# A nanobody against the tail and edge strand of ribosomal protein S1

A phenylalanine sits just after the start of ribosomal protein S1 from leotiomyceta, its aromatic ring carried on a loop-like tail. The nanobody in this design run began with several side chains gathered around that ring, while its CDR3 loop lay along a strand near the target's other end. The structures here were all modelled, so every effect on binding is a prediction and none was measured.

Target sequence: MSFQDPKKTGQADAPKIHKIRITLTSRKVQSLEKVCTELIDRAKSKDLRVKGPVRLPTKNLKITTRKTPCGEGSKTWDTYEMRIHKRLIDLNAPTEVVKQIIINIEAGVEVEVTIAA

Starting nanobody: QVQLVESGGGLVQAGGSLRLSCAASGRILSPPEMAWFRQAPGKEREFVAAVKYGGSTNYADSVKGRFTISRDNAKNTVFLQMNSLKPEDTAVYYCAAEVEYLLGNVRIIEPYWGQGTQVTVSS

Structure prediction before any mutation:
Amino acid sequence: MSFQDPKKTGQADAPKIHKIRITLTSRKVQSLEKVCTELIDRAKSKDLRVKGPVRLPTKNLKITTRKTPCGEGSKTWDTYEMRIHKRLIDLNAPTEVVKQIIINIEAGVEVEVTIAA
Amino acid sequence: QVQLVESGGGLVQAGGSLRLSCAASGRILSPPEMAWFRQAPGKEREFVAAVKYGGSTNYADSVKGRFTISRDNAKNTVFLQMNSLKPEDTAVYYCAAEVEYLLGNVRIIEPYWGQGTQVTVSS
């Protein structure tokens, strides 16, 4: 989040409720859905209003490599595709509550939490 | 735990100069943007200047040409060179950073604020 002109932002009060966006990405869609469900359940158990999960477009990455590291014969290429799935969860909560929700996330799911000012 | 530590404030006569510093400490990844804000007594906190990781800067109109923001990415430190100071520049100056760090395997991006440093510009 870039900083904004303070004329458009409210005064900081502590402790306060922040707008929070949790972004989840994974190559394994089943793991991604499982983690999304876990986070939403944890948020609801703390009486938080949760929006999502929002499914964002899947990214297809193509990686082209040489089939042989030593190019002695004919030159050939391998193309590999991998799909990267992405979800968003939005909520409003104190920062400390969110930090309790995001513990023990399984490997293979990347989680990024953006906390608004 | 991340902390922002401001320094360099003080009393200066009109027309003088001050250089403020703010260092981010703790276990952090490089913050993508660092900024200065100020708050005069009885007024709302206002934006002064910001600098992105890549060096791109932005200034409030009231300070353009007089203040220069810069950063040292290796030290996660931001500077505000304040020249040609005026009495209306008197305020508490706050450092702000969008800080990226890890909590377990989760990447967190959140804004942090310093406690402020007083700048007073006399007559």

Both chains are numbered sequentially, with no antibody numbering scheme. At the start, the target's F3 was surrounded by the binder's E33, A35, F37, A96 and E98. Binder residues R107 and I109 paired their backbones with the target strand from V111 to I115, while Y101, L103 and E110 of the binder met K99 on a target helix.

A script chose the mutations, always in the nanobody. Each design was built on the best one so far, called the baseline, and compared with it.

## The ends of CDR3 and the target's lysine

The first design combined A96G and N105K, and predicted affinity stayed about the same. Glycine gave up the alanine's contact with target F3. At binder position 105, asparagine had hydrogen-bonded to the backbone of target I105, whereas lysine rested against that residue and bonded to the backbone of target E106. Small losses and gains may have cancelled, and the starting design remained the baseline.

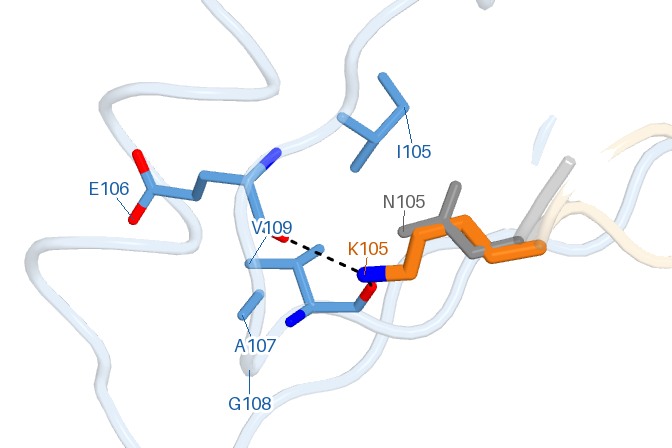
N105K beside target I105 to V109, with the old side chain in gray, the new one in orange and target residues in blue. The close-ups each come from a single predicted structure, whose polar contacts are dashed; some don't hold up in repeat predictions, and the text doesn't count them.

With A97G and Y101F, the nanobody was expected to be a much weaker binder. Binder A97 had only grazed target F3, but Y101 had hydrogen-bonded to target K99, and phenylalanine lacks the hydroxyl for that bond. Glycine may also have loosened the base of CDR3. The model found no reliable pose, so both explanations are tentative.

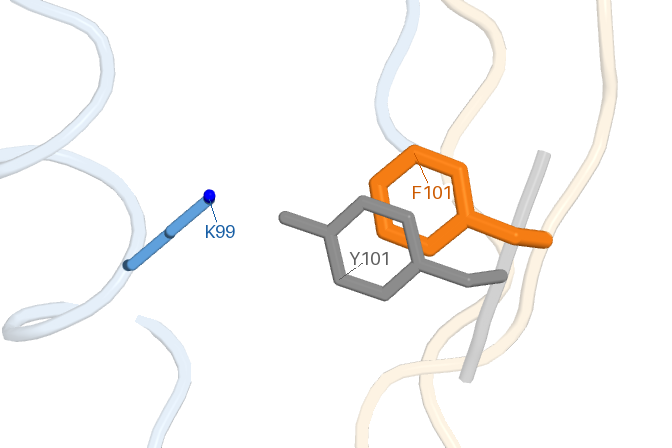
Y101F with target K99.

Predicted affinity fell sharply for N105Q with E110L. Binder E110 had formed a salt bridge with target K99 and leaned on target I115, and leucine cannot supply the charge. Glutamine kept the amide of N105 but moved it farther out. With the complex too uncertain to inspect, neither mutation could be singled out.

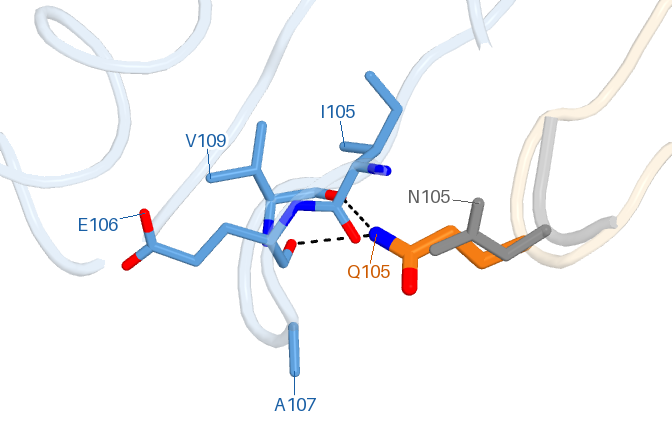
N105Q near target I105, E106, A107 and V109.

L103M and E110V were also expected to reduce affinity greatly. Both original residues had touched target K99, the leucine through nonpolar contact and the glutamate through charge. Flexible methionine and neutral valine may have held that lysine less well, although no dependable pose emerged to show it.

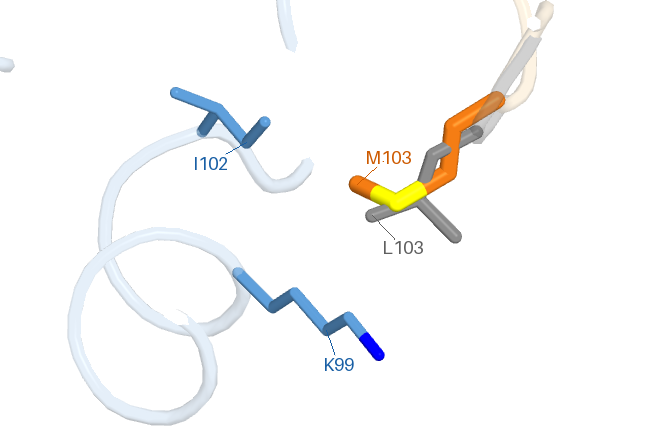
L103M next to target K99 and I102.

## Along the edge strand

The modelled interaction got much weaker with Y101M and I109P, and the nanobody could not be placed with confidence. Binder I109 had made backbone hydrogen bonds with target V113 and I115. Proline has no backbone NH to donate and fits poorly within a paired strand, which makes it a likely culprit. Methionine also dropped the hydroxyl that had reached target K99.

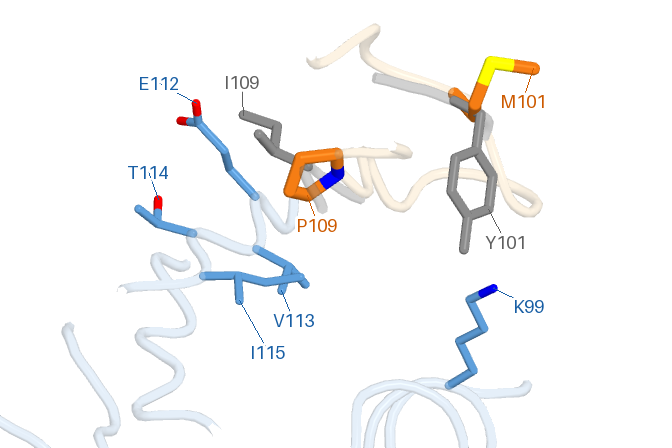
I109P and Y101M with target K99 and E112 to I115.

V106T together with I108F gave what was expected to be a weaker binder. Binder V106 had nestled against target I102 and V111, and I108 against target V113. Threonine brought a hydroxyl to this greasy patch and phenylalanine a bulky ring. Either could have been a poor fit, but the new pose was unresolved.

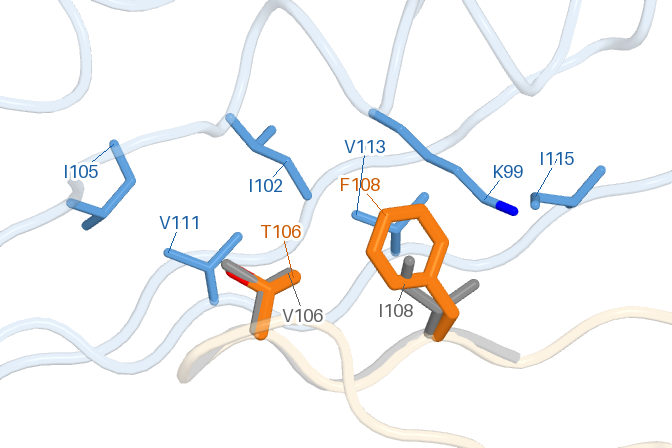
I108F and V106T among target K99, I102, I105, V111, V113 and I115.

For N105D with I108L, predicted affinity fell. Aspartate cannot donate a hydrogen bond to a backbone carbonyl as asparagine can, and it added negative charge near target E106. Leucine was a milder change to the side chain that had touched target V113. Chemistry points more toward the aspartate, though there was no trustworthy structure to check.

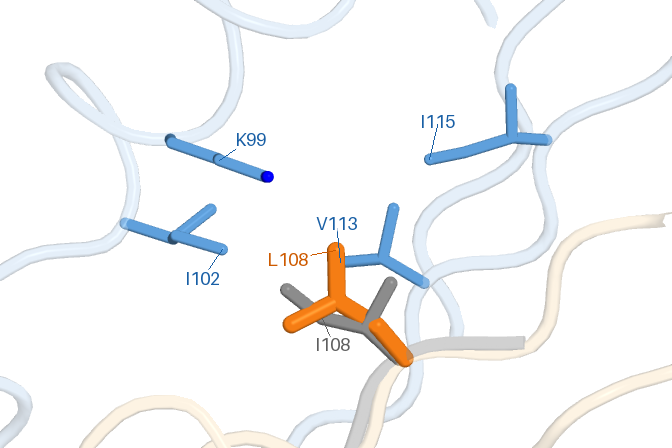
I108L facing target K99, I102, V113 and I115.

A35L and Y101V were expected to reduce affinity. The small binder A35, in CDR1, had sat directly against target F3, where leucine might crowd the ring. Valine could not replace the hydrogen bond from binder Y101 to target K99. This pose was also uncertain.

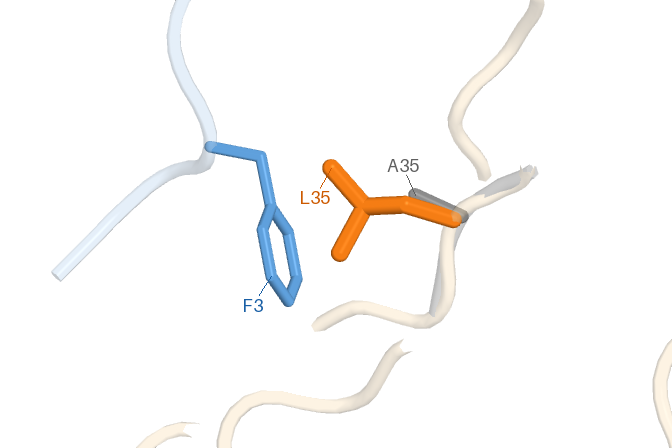
A35L beside target F3, with the variant laid onto the earlier design's pose.

Pairing R107T with I109L weakened the modelled interaction and left the binding mode unclear. Both new residues can still make the backbone bonds of a strand. Threonine, however, could not keep the salt bridge from binder R107 to target E112, and leucine favors strands less than the isoleucine it replaced.

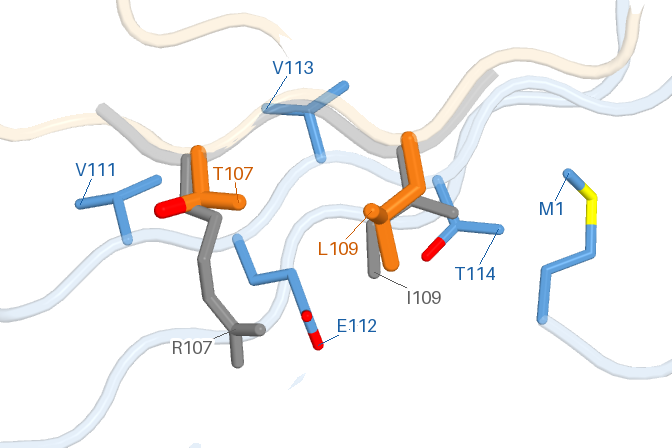
I109L and R107T with target M1 and V111 to T114.

## The loop before the strand

The design carrying L103K and N105W was expected to be a far weaker binder. Lysine put a positive charge where binder L103 had lain against target K99, inviting repulsion. Tryptophan replaced a small hydrogen-bonding amide with a large, rigid ring system. Both are plausible causes, and no convincing pose was found to separate them.

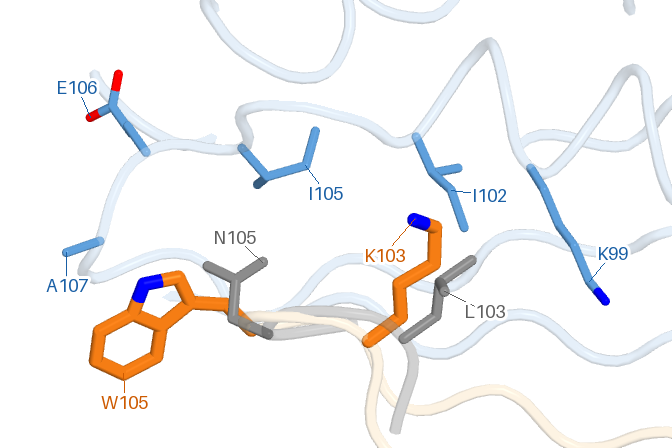
N105W and L103K near target K99, I102, I105, E106 and A107.

With E98R and N105R, predicted affinity rose. Where asparagine had bonded only to the backbone of target I105, arginine reached the backbones of target I105, E106 and V109 and formed a salt bridge with the target's own E110. Its long, charged side chain, rich in hydrogen bond donors, appeared well suited to this loop.

Binder position 98, meanwhile, gave up its contacts with target M1 and F3 and only brushed target T114 and I115. The contacts suggest that R105 was the greater help, though it was not tested alone. Both arginines were carried into the new baseline.

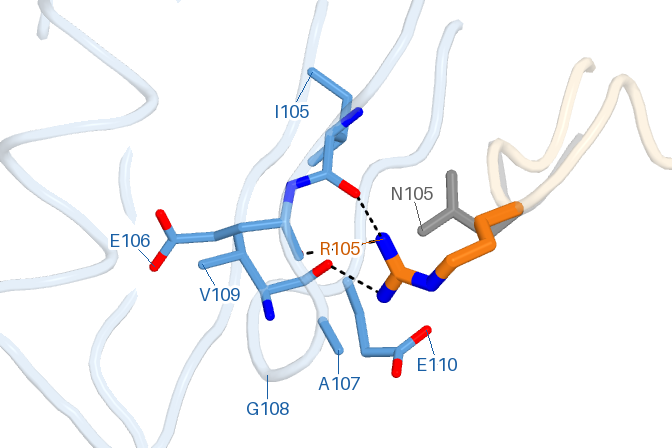
N105R alongside the target loop from I105 to E110.

## CDR1 and the phenylalanine tail

P31V and P32L were expected to enhance affinity. Neither CDR1 position held a steady contact with the target, before or after. Elsewhere, binder E33 and P111 gained contact with target F3, and the framework's R45 with target P6. Removing two rigid prolines may have let the nanobody settle around the tail, but the contacts offer no direct explanation. The baseline took on both mutations.

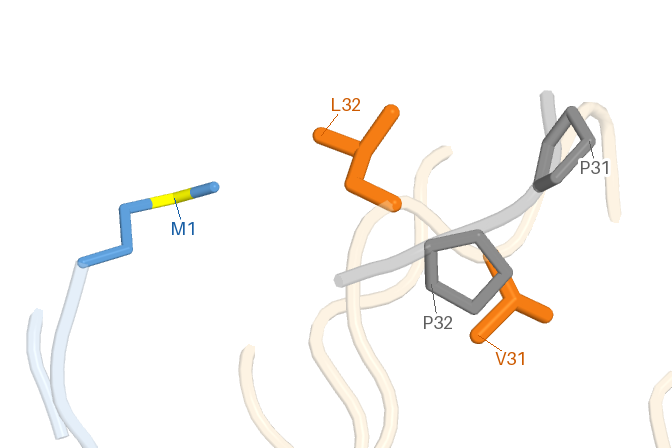
P32L and P31V with target M1.

Predicted affinity dropped steeply with A96V and I108A. Valine still touched target F3, but alanine scarcely reached target V113, which the isoleucine had covered. The pose shifted, and binder R45 lost its contact with target P6 and its salt bridge to target D5. A gap along the strand, crowding at the ring, or both could have been responsible.

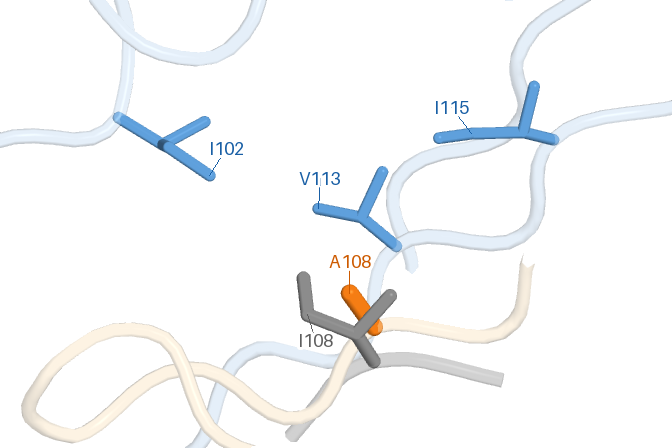
I108A opposite target I102, V113 and I115.

## The loop and strand revisited

R98I with R105Y was expected to make a weaker binder. In this baseline, binder R98 lay against target M1 and F3, and isoleucine kept those contacts. Tyrosine lost the arginine's backbone hydrogen bonds and its salt bridge to target E110, retaining only a glancing touch on target V111. That points to position 105 as the likelier source of the loss.

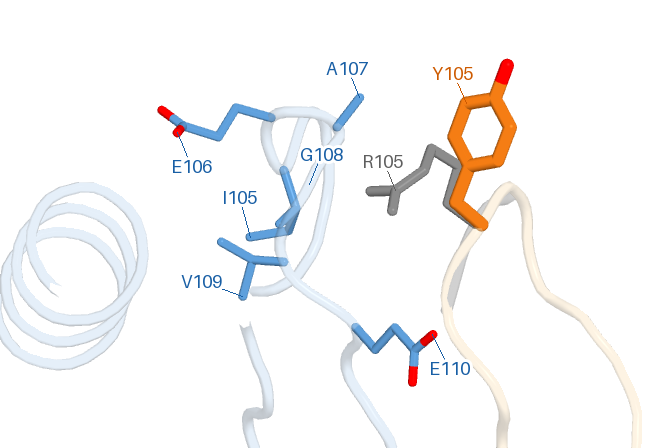
R105Y beside target I105 to E110.

The modelled interaction became much weaker with V106T and R107S. Threonine still met target I102 and V111, though with a more polar surface. Serine preserved the strand pairing but lost the salt bridge to target E112, and binder E100 now sat close to that same glutamate. Backbone pairing alone was apparently not enough.

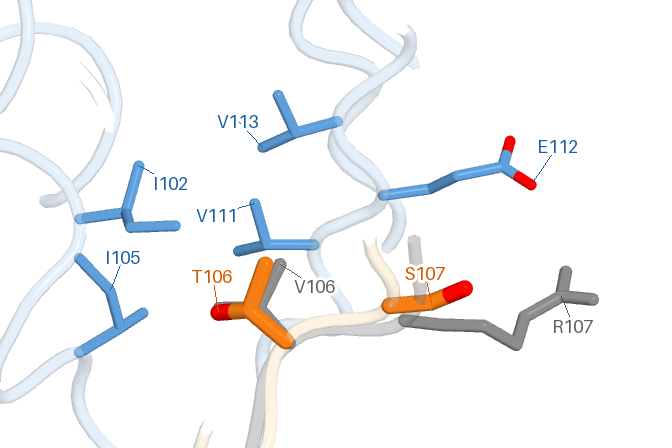
R107S and V106T with target I102, I105, V111, E112 and V113.

## The helix face and the strand beside it

E100S and L103F produced what was expected to be a stronger binder. Phenylalanine kept the leucine's contact with target K99 and extended it to target I102. Binder position 100 made no steady contact as either residue, but serine removed a negative charge that could approach target E112. Either change may have helped, and both joined the baseline.

Their neighbors adjusted too: binder V106 gained contact with target V113, and I108 moved from V113 to target K99. Binder E110 lost its salt bridge to K99, so that bridge was evidently dispensable in this setting.

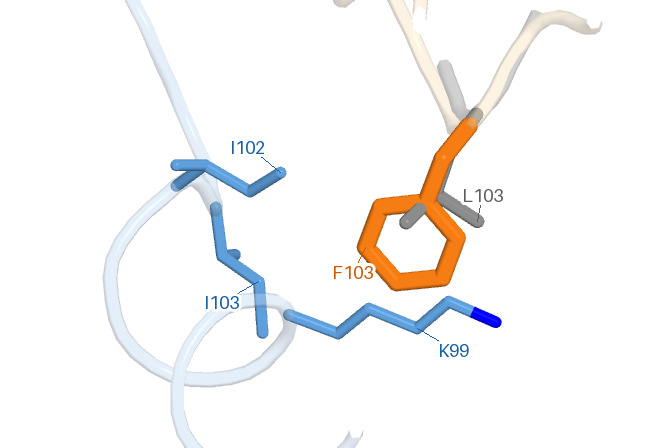
L103F against target K99, I102 and I103.

R107K and I108L left predicted affinity essentially unchanged. Lysine kept the positive charge, the strand pairing and the contact with target E112, with which the baseline's arginine no longer formed a salt bridge. Leucine retained target K99 and I115 and added V113. Its tolerance here suggests that N105D was the problem in the earlier pairing with I108L, although the background differed. The baseline stayed as it was.

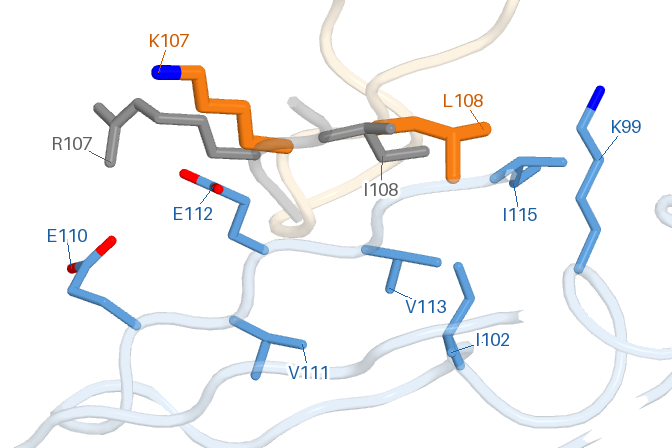
R107K and I108L with target K99, I102, E110 to V113 and I115.

R107D and I109Y were expected to reduce affinity severely. Both positions kept their backbone bonds, and tyrosine touched target E112 as isoleucine had. Aspartate, however, placed a negative charge close to that glutamate. Repulsion is the simplest reading, and new contacts from binder R98 to target I115 and binder Y101 to target K99 did not make up the loss.

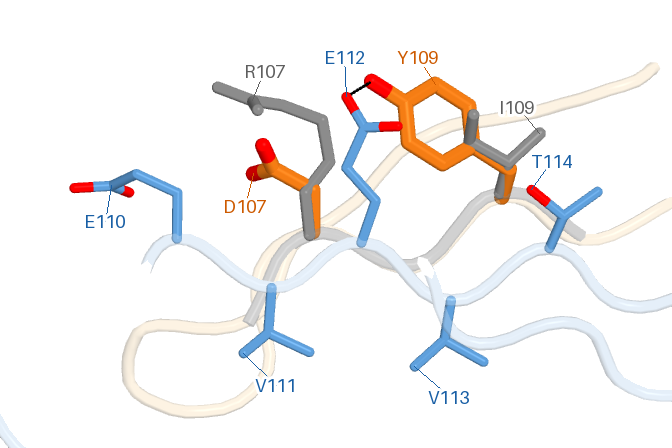
I109Y and R107D along target E110 to T114.

With A96V and I109P, predicted affinity fell a long way, and no credible pose remained. Proline again removed a backbone donor from the pairing with target V113 and I115, while valine added bulk beside target F3. Each mutation had already appeared in a much weaker predicted binder, so the blame could not be divided.

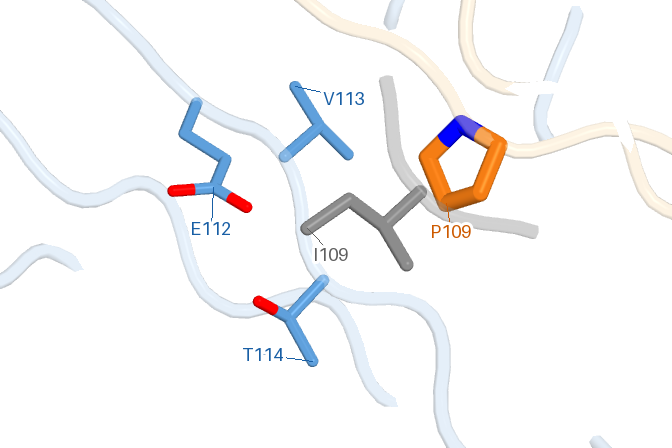
I109P next to target E112, V113 and T114.

## The whole interface

The best design carried P31V, P32L, E98R, E100S, L103F and N105R. It was expected to be a much stronger binder than the starting nanobody, and its interface was modelled with confidence.

Final nanobody: QVQLVESGGGLVQAGGSLRLSCAASGRILSVLEMAWFRQAPGKEREFVAAVKYGGSTNYADSVKGRFTISRDNAKNTVFLQMNSLKPEDTAVYYCAARVSYLFGRVRIIEPYWGQGTQVTVSS

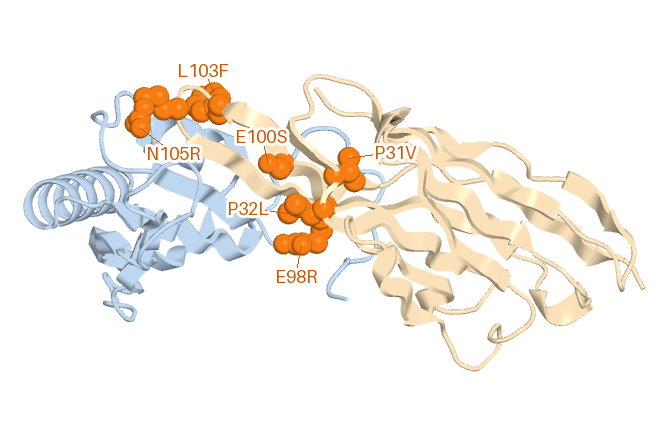
The final complex, with the target in pale blue, the binder in pale orange and the side chains that differ from the start as orange spheres.

Mutations always came in pairs, so preferences at single positions are inferences. Along the target's V111 to I115 strand, the predictions favor an unbroken backbone pairing through binder positions 107 and 109, with no proline at 109. They favor arginine or lysine at 107, beside target E112, over serine, threonine or aspartate.

The nonpolar surface of target I102, V111, V113 and I115 appears to want valine at binder 106 and isoleucine or leucine at 108. Designs with threonine at 106, or alanine or phenylalanine at 108, all had lower predicted affinity. At binder 103, phenylalanine spanning target K99 and I102 is favored, and a positive charge is best avoided. Binder Y101 and E110 are worth keeping, since every design that replaced them fared worse, although the final contacts do not fully explain why.

For the target loop from I105 to V109, the predictions favor arginine at binder 105, where it can donate hydrogen bonds to the backbone, over acidic or aromatic residues. Around target F3 they favor small side chains at binder 35 and 96, leaving room for the ring beside F37, R98 and W113, while binder R45 pairs with target D5. Away from direct contact, they lean toward a CDR1 without the prolines at 31 and 32 and a neutral residue at 100.